Sequence variants of a nanobody designed against a bacterial DUF4440 protein

The target is a bacterial DUF4440 domain-containing protein.

Target sequence: MIEEERIREAERARLRALVSADIVTAQRHHAPDFQLITPIGVVLSREQYLGAIAARQLRYLSWEPEEIAVRAYGSAAVIRYRSQLEVIFGGHHVPLSGYWHTDSYEYQDDRWVAVWSQATAVNREFG

Starting nanobody (VHH), numbered sequentially along the chain: EVQLLESGGGLVQPGGSLRLSCAASGRTFDMYGMGWFRQAPGKGREFVATILGTNGPAYYGDSVKGRFTISRDNSKNTAYLQMNSLRAEDTAVYYCAAIGIFGNDPSDPGGYGYWGQGTQVTVSS

This is the structural model for those sequences.
Amino acid sequence: MIEEERIREAERARLRALVSADIVTAQRHHAPDFQLITPIGVVLSREQYLGAIAARQLRYLSWEPEEIAVRAYGSAAVIRYRSQLEVIFGGHHVPLSGYWHTDSYEYQDDRWVAVWSQATAVNREFG
Amino acid sequence: EVQLLESGGGLVQPGGSLRLSCAASGRTFDMYGMGWFRQAPGKGREFVATILGTNGPAYYGDSVKGRFTISRDNSKNTAYLQMNSLRAEDTAVYYCAAIGIFGNDPSDPGGYGYWGQGTQVTVSS
């Protein structure tokens, strides 16, 4: 219960750092071997991901999570939630859209950090 | 900002082959999916193929599956479309396009943020 809420707050803080482009804080929320799997299926390392945000190539305009489900197992956890998020990548605006997120977390150096993050678009535009 | 330039188009006989290239300028080529679309006169843009990373996955339109192969070389910032067993129906302007990491349907041209000027492929009997 208390540990689950700490994990939820870690995710919310991670998202706030990403939206505000606070790279120093964002780096503290991601493991050195972090990977993001994007909705189109591209895999980014932590360096690629945070580097793109630092260069303003990837810009989160908003990222609003709904309730964050947590399954914790000692020093590891998996979270899952839906969000609304809006992003600009390379000057291309992806309008505010819904996504499912599944993230793995690990407890490292007295804090919870994201290790894997994967997003799936929830949309109505499949042909 | 990414600029895309296609090359390799031309006139070919039915059953022949062509290889199209798409040279990209700008940073972070490896953060884009690279795709090809084509447009025949009086028609909309048709999805041909997309490759998301250096070793795939790759996606193909039904009309070209088995005949066309998409690939990319990130060290050269270039995507390629190998077109084999060409048919008259393949005659079109072929466009290279780039889709950012938050796209969700590689077959939807609306998700692609950057487009080349196109290269003509003509398959003449």
């Amino acid at each position: 219960m208390i540990e689950e809420e700490r994990i939820r707050e870690a995710e919310r803080a991670r998202l706030r750092a990403l939206v505000s482009a606070d790279i120093v804080t964002a780096q503290r929320h991601h493991a050195p071997d972090f990977q993001l799997i994007t909705p189109i299926g591209v895999v980014l390392s932590r360096e690629q991901y945070l580097g793109a945000i630092a260069a303003r190539q990837l810009r989160y305009l908003s990222w609003e999570p709904e309730e964050i489900a947590v399954r914790a197992y000692g020093s590891a956890a998996v979270i899952r939630y839906r969000s609304q998020l809006e992003v600009i990548f390379g000057g291309h605006h992806v309008p505010l859209s819904g996504y499912w997120h599944t993230d793995s977390y690990e407890y490292q150096d007295d804090r919870w950090v994201a290790v894997w993050s994967q997003a799936t678009a929830v949309n109505r535009e499949f042909g | 900002e990414v600029q895309l330039l296609e090359s390799g188009g031309g006139l070919v006989q039915p059953g022949g082959s062509l290889r199209l290239s798409c040279a990209a300028s700008g940073r972070t080529f490896d953060m884009y999916g690279m795709g090809w679309f084509r447009q025949a006169p009086g028609k909309g843009r048709e999805f041909v193929a997309t490759i998301l990373g250096t070793n795939g996955p790759a996606y193909y339109g039904d009309s070209v599956k088995g005949r066309f192969t998409i690939s990319r070389d990130n060290s050269k910032n270039t995507a390629y479309l190998q077109m084999n067993s060409l048919r008259a129906e393949d005659t079109a302007v072929y466009y290279c396009a780039a889709i950012g990491i938050f796209g969700n349907d590689p077959s939807d041209p609306g998700g692609y943020g950057y487009w080349g000027q196109g290269t003509q492929v003509t398959v003449s009997s």

All structures and outcomes here are computed rather than measured, so every effect on binding is a prediction.

The first variant, Thr28Phe in CDR1, is predicted to bind more tightly than the starting design. Threonine only grazes target Gln57, whereas phenylalanine rests against both Gln57 and the target's helical Ala55. The larger ring probably covers surface that the short threonine cannot reach. This variant becomes the current lead.

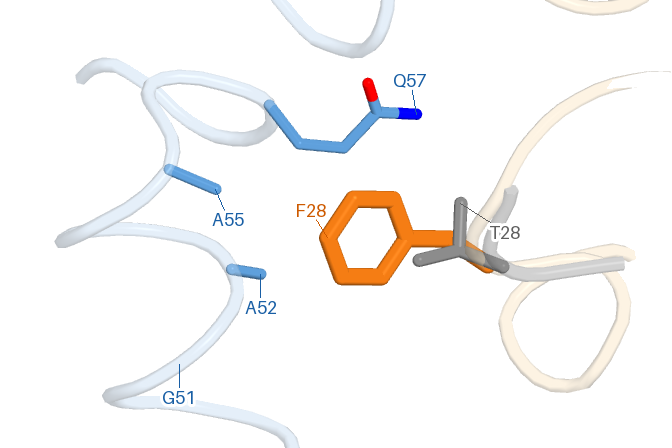
Thr28Phe with target Gly51, Ala52, Ala55 and Gln57; in the close-ups the old side chain is gray, the new one orange and the target's residues blue. In every panel, a dashed line is a polar contact in that particular model; a bond that most other predictions lack is treated as absent in the text.

Changing Ile101Thr and Phe102Ile together in CDR3 gives a variant that ranks far lower than the current lead. In the lead, Ile101 makes a backbone hydrogen bond to target Thr38 and lies against Thr38, Leu44 and Phe89, while binder Phe102 meets target Leu58. The variant cannot be placed reliably on the target. Smaller side chains, one of them polar, may leave this largely hydrophobic patch poorly filled, although the two effects cannot be separated. Neither change is kept.

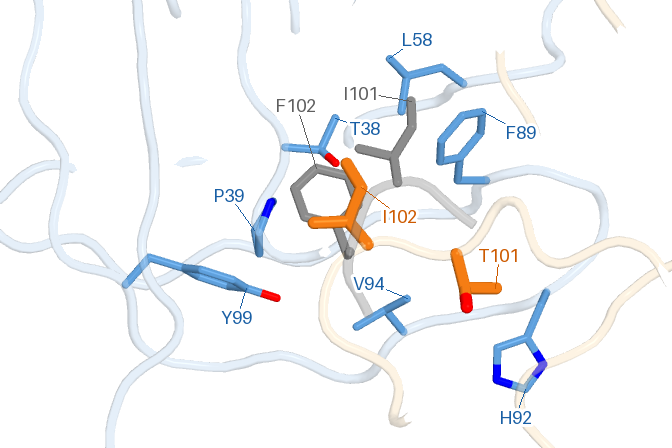
Ile101Thr and Phe102Ile with target Thr38, Pro39, Leu58, Phe89, His92, Val94 and Tyr99.

Gly100Arg, also in CDR3, is predicted to destabilize the complex severely and is dropped. Glycine makes only glancing contact with target Ile40 and Phe89, and with arginine no dependable binding arrangement emerges. A long, charged side chain may not fit beside these nonpolar residues, or the loop may need a backbone shape that glycine adopts more easily.

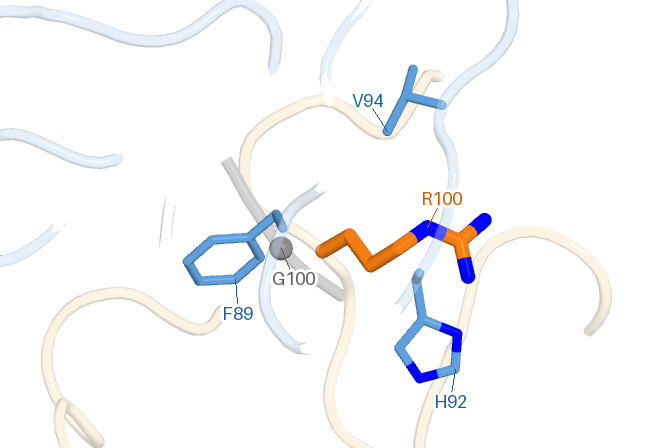
Gly100Arg with target Phe89, His92 and Val94.

A variant combining Asp30Ile in CDR1 with Asp105Tyr in CDR3 ranks about level with the current lead. Asp30 brushes target Gln48, and isoleucine does little more against target Val42 and Gln48. Tyr105 lies against target Asn123 and hydrogen-bonds to it, where aspartate had no lasting contact. However, binder Ile101 loses target Leu44, and target Ile40 loses both its backbone hydrogen bond with binder Gly103 and its contact with binder Pro106. These gains and losses may cancel, and the lead is unchanged.

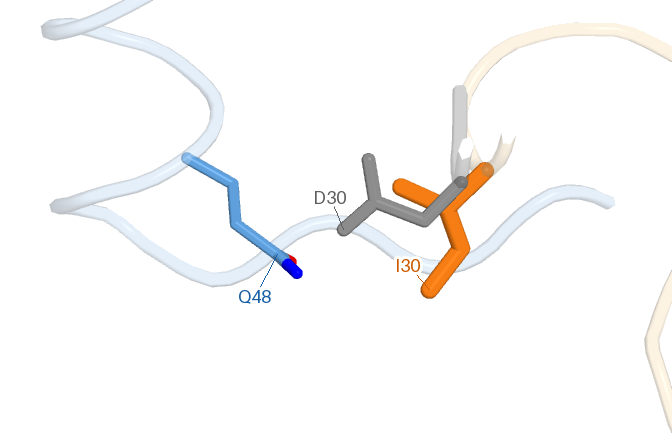
Asp30Ile with target Gln48.

With Gly103Lys in CDR3, the nanobody is predicted to bind more weakly. The backbone hydrogen bond between this position and target Ile40 survives, but the lysine side chain finds no partner, and binder Ile101 loses contact with target Leu44. Bringing an unpaired charge near the interface may carry a cost. Glycine stays in the lead.

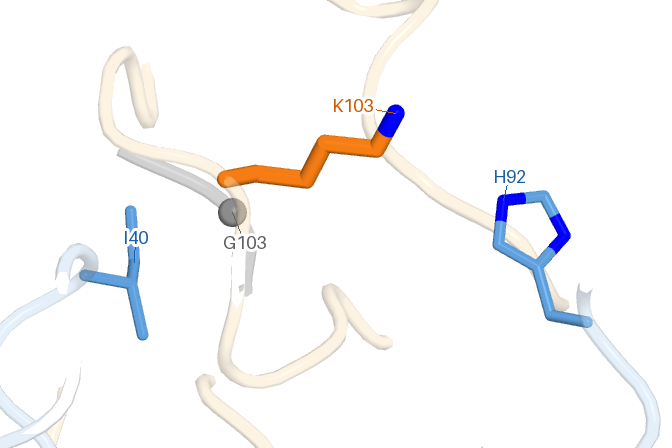
Gly103Lys with target Ile40 and His92.

The CDR3 pair Asn104Thr and Asp105Ser leaves predicted binding essentially unchanged. Threonine sits against target Ala121 as asparagine does, and neither residue at binder position 105 engages the target consistently. Binder Ile101 again loses target Leu44, which suggests that this contact is not decisive by itself. The pair is not carried forward.

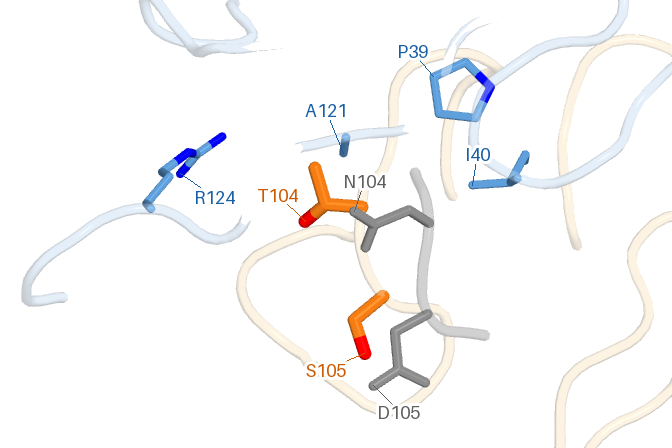
Asn104Thr and Asp105Ser with target Pro39, Ile40, Ala121 and Arg124.

Gly113Gln, near the end of CDR3, is predicted to stabilize the complex. Glycine scarcely reaches target His92, while glutamine supplies a side chain long enough to lie against it. Elsewhere, binder Ile101 gains a backbone hydrogen bond with target Ile40 but loses target Leu44, and binder Pro106 no longer rests on Ile40. The new interactions appear to outweigh the losses, and Gln113 joins Phe28 in the current lead.

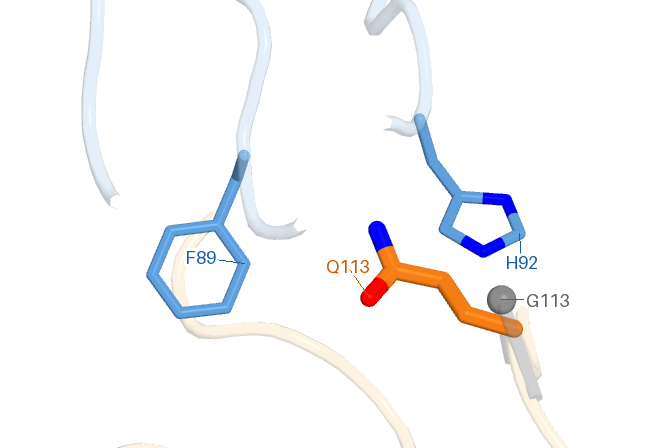
Gly113Gln with target Phe89 and His92.

On this background, Gly103Met ranks lower. Glycine here only skims target Pro39 and Ile40, whereas methionine forms a backbone hydrogen bond with Ile40 and reaches target Val94. The surrounding contacts also shift. Binder Ile101 regains target Leu44 but loses its backbone bond with Ile40, binder Phe102 exchanges target Pro39 for Leu36 and Thr38, and binder Met31 loses target Ala52. Accommodating methionine may disturb this version of the loop more than its contacts repay, and the lead stays as it is.

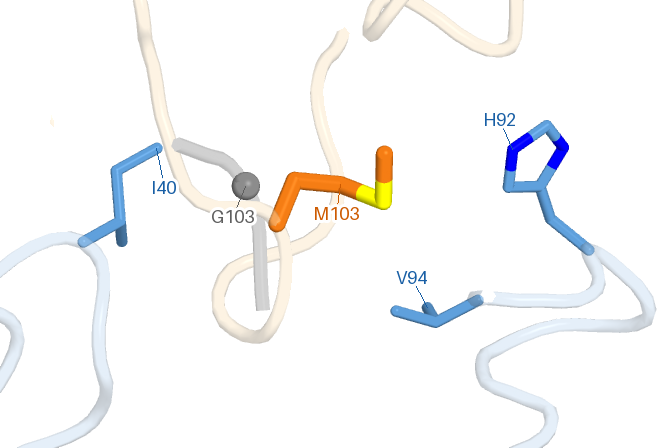
Gly103Met with target Ile40, His92 and Val94.

The CDR3 change Ile101Pro yields a variant predicted to bind more tightly. Proline preserves isoleucine's backbone hydrogen bonds to target Thr38 and Ile40 and its close fit against target Thr38, Val42 and Phe89. Binder Phe102 loses target Val94 and Tyr99, so the contacts do not explain the gain. One possibility is that the proline ring, which restricts backbone rotation, holds the loop near its bound shape. Pro101 enters the current lead.

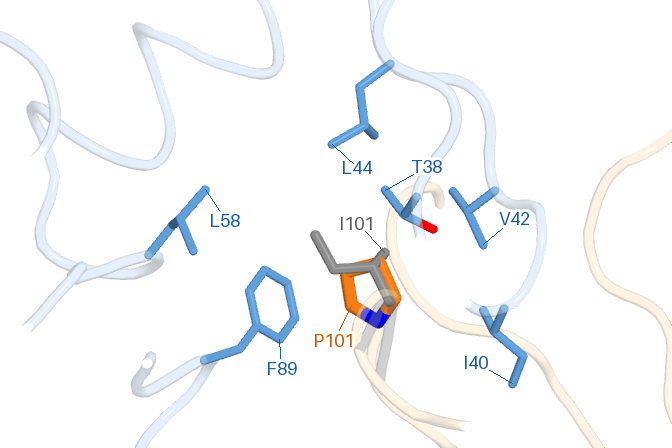
Ile101Pro with target Thr38, Ile40, Val42, Leu44, Leu58 and Phe89.

Asp30Gly in CDR1 has no appreciable effect on the ranking and is not adopted. In the current lead, aspartate hydrogen-bonds to Gln48 on a target helix, while glycine makes only marginal contact with target Val42 and Gln48. The bond seems to contribute little, perhaps because water can satisfy the same polar groups.

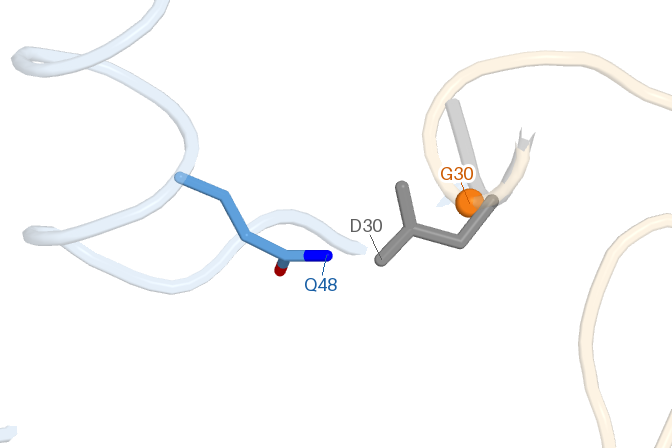
Asp30Gly with target Gln48.

Together, Asp30Asn and Tyr32Arg in CDR1 are predicted to destabilize the complex. Asparagine loses the hydrogen bond to target Gln48 and only brushes that residue and target Val42. Arginine remains against target Phe89 but lacks tyrosine's hydrogen bond to target Gln57. Since Asp30Gly gives up the Gln48 bond without evident cost, Tyr32Arg is the likelier cause, though it is not tested alone. Both changes are discarded.

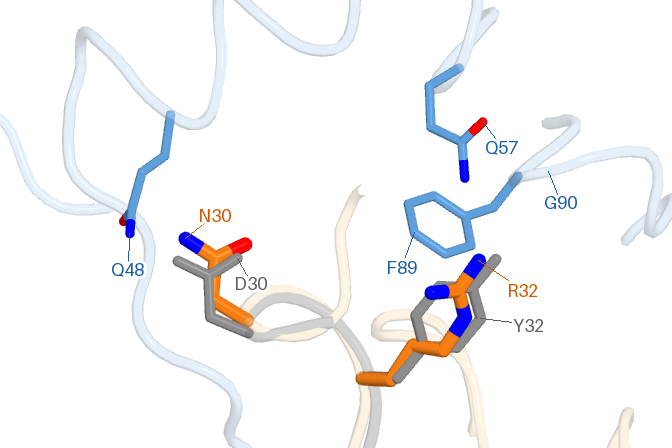
Asp30Asn and Tyr32Arg with target Gln48, Gln57, Phe89 and Gly90.

When Gly103Met and Asn104Thr are combined in CDR3, the variant ranks higher and becomes the current lead. Met103 keeps glycine's backbone hydrogen bond with target Ile40. Thr104, like asparagine, lightly touches target Pro39 and Ala121, and it also grazes Ile40. These small differences do not account for the improvement. Gly103Met alone ranks lower in the earlier Ile101 background, and Asn104Thr is neutral when paired with Asp105Ser. The benefit may therefore depend on the pairing, on the nearby Pro101, or on both.

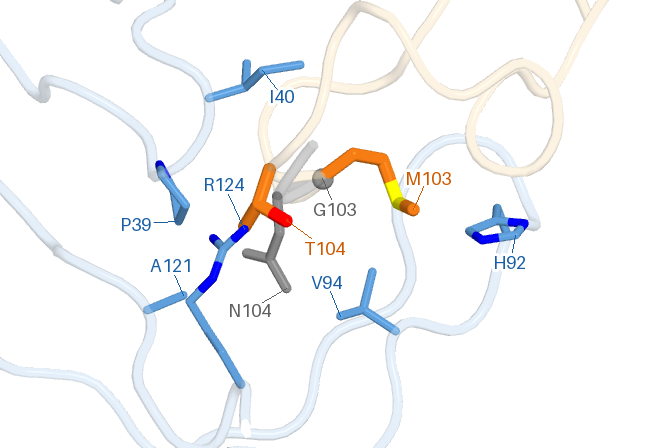
Gly103Met and Asn104Thr with target Pro39, Ile40, His92, Val94, Ala121 and Arg124.

The variant carrying Tyr32Phe in CDR1 and Ile99Leu in CDR3 is predicted to bind far more weakly. Phenylalanine still meets target Phe89 but has no hydroxyl to bond with target Gln57. Leucine, like isoleucine, contacts target Ile40, although binder Pro106 loses that residue and binder Phe102 gains target Thr38. The missing hydrogen bond, the different branching of leucine, or both could be responsible. Even chemically conservative changes can be costly, and neither is kept.

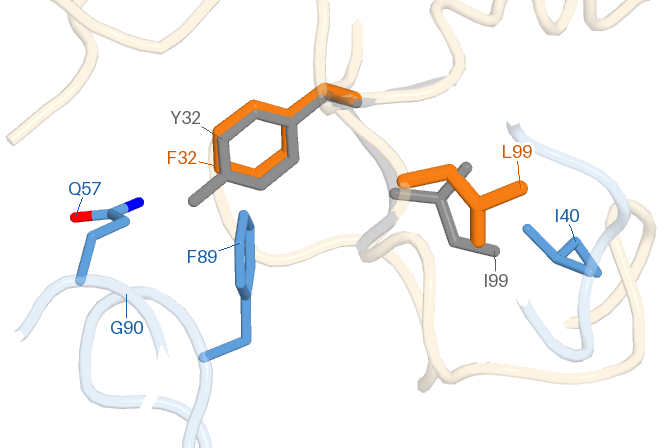
Tyr32Phe and Ile99Leu with target Ile40, Gln57, Phe89 and Gly90.

Asp30Gly, now made in the lead containing Met103 and Thr104, again ranks about the same. The hydrogen bond to target Gln48 gives way to faint contact with target Val42 and Gln48, supporting the inference that this bond is dispensable. Aspartate is retained.

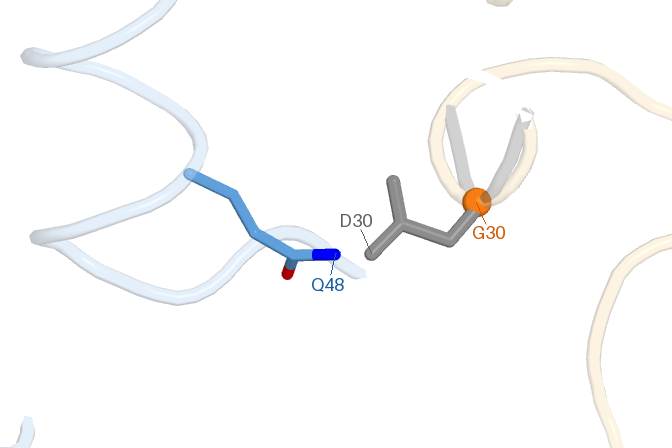
Asp30Gly with target Gln48.

Predicted binding is little altered by Ser107Tyr in CDR3. Neither serine nor tyrosine makes persistent contact with the target, so the added ring probably has no target surface to cover. The change is not carried forward.

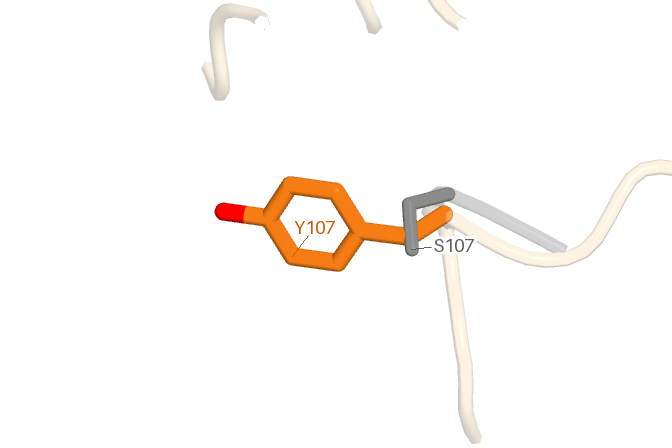
Ser107Tyr, with no target residue close enough to be drawn.

Phe28Tyr in CDR1 ranks on a par with the current lead. Phenylalanine in this lead lies against target Ala52 and Gln57, and tyrosine keeps only the Gln57 contact. Either aromatic ring appears to serve, with no evident benefit from the hydroxyl, and Phe28 remains.

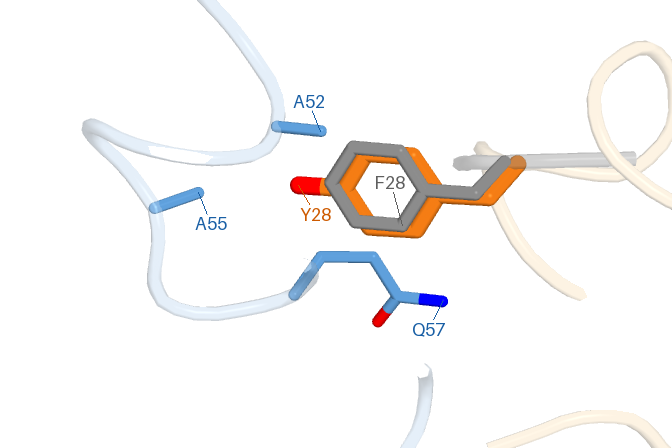
Phe28Tyr with target Ala52, Ala55 and Gln57.

The best design overall carries Thr28Phe, Ile101Pro, Gly103Met, Asn104Thr and Gly113Gln. It ranks far higher than the starting nanobody, and its interface is predicted with confidence.

Final sequence: EVQLLESGGGLVQPGGSLRLSCAASGRFFDMYGMGWFRQAPGKGREFVATILGTNGPAYYGDSVKGRFTISRDNSKNTAYLQMNSLRAEDTAVYYCAAIGPFMTDPSDPGGYQYWGQGTQVTVSS

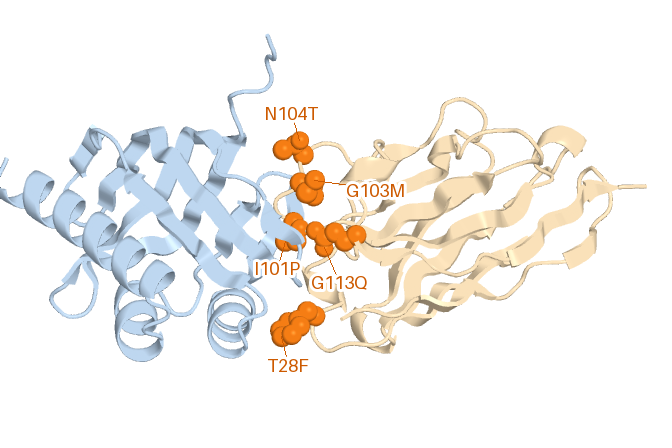
The whole final complex, with the target in pale blue, the binder in pale orange and the side chains that differ from the start as orange spheres.

The predictions favor a binder whose CDR3 combines backbone hydrogen bonds with a close nonpolar fit around target Thr38 to Val42 and Phe89. Proline is preferred to isoleucine at binder position 101, where the backbone bonds to target Thr38 and Ile40. Beside it, the aromatic Phe102 lies against target Pro39, Leu58, Val87 and Phe89. Target Ile40 is a focal point, met by binder Leu52, Ile99 and Pro106 and by the backbone of Met103. That methionine is favored only as tested alongside Thr104 and Pro101.

Around this core, the predictions favor an aromatic residue at binder position 28 against target Gln57, and glutamine at 113 against target His92, next to the hydrogen bond from binder Tyr114 to the backbone of target Gly90. Tyrosine appears well suited to binder position 32, offering a ring to target Phe89 and a hydrogen bond to target Gln57, though it is only ever replaced alongside another change. Binder positions 30, 105 and 107 seem tolerant but offer no clear gain. The changes predicted to be best avoided are arginine in place of Gly100, lysine at 103, smaller side chains at 101 and 102 together, and replacement of Tyr32, particularly Tyr32Phe combined with Ile99Leu.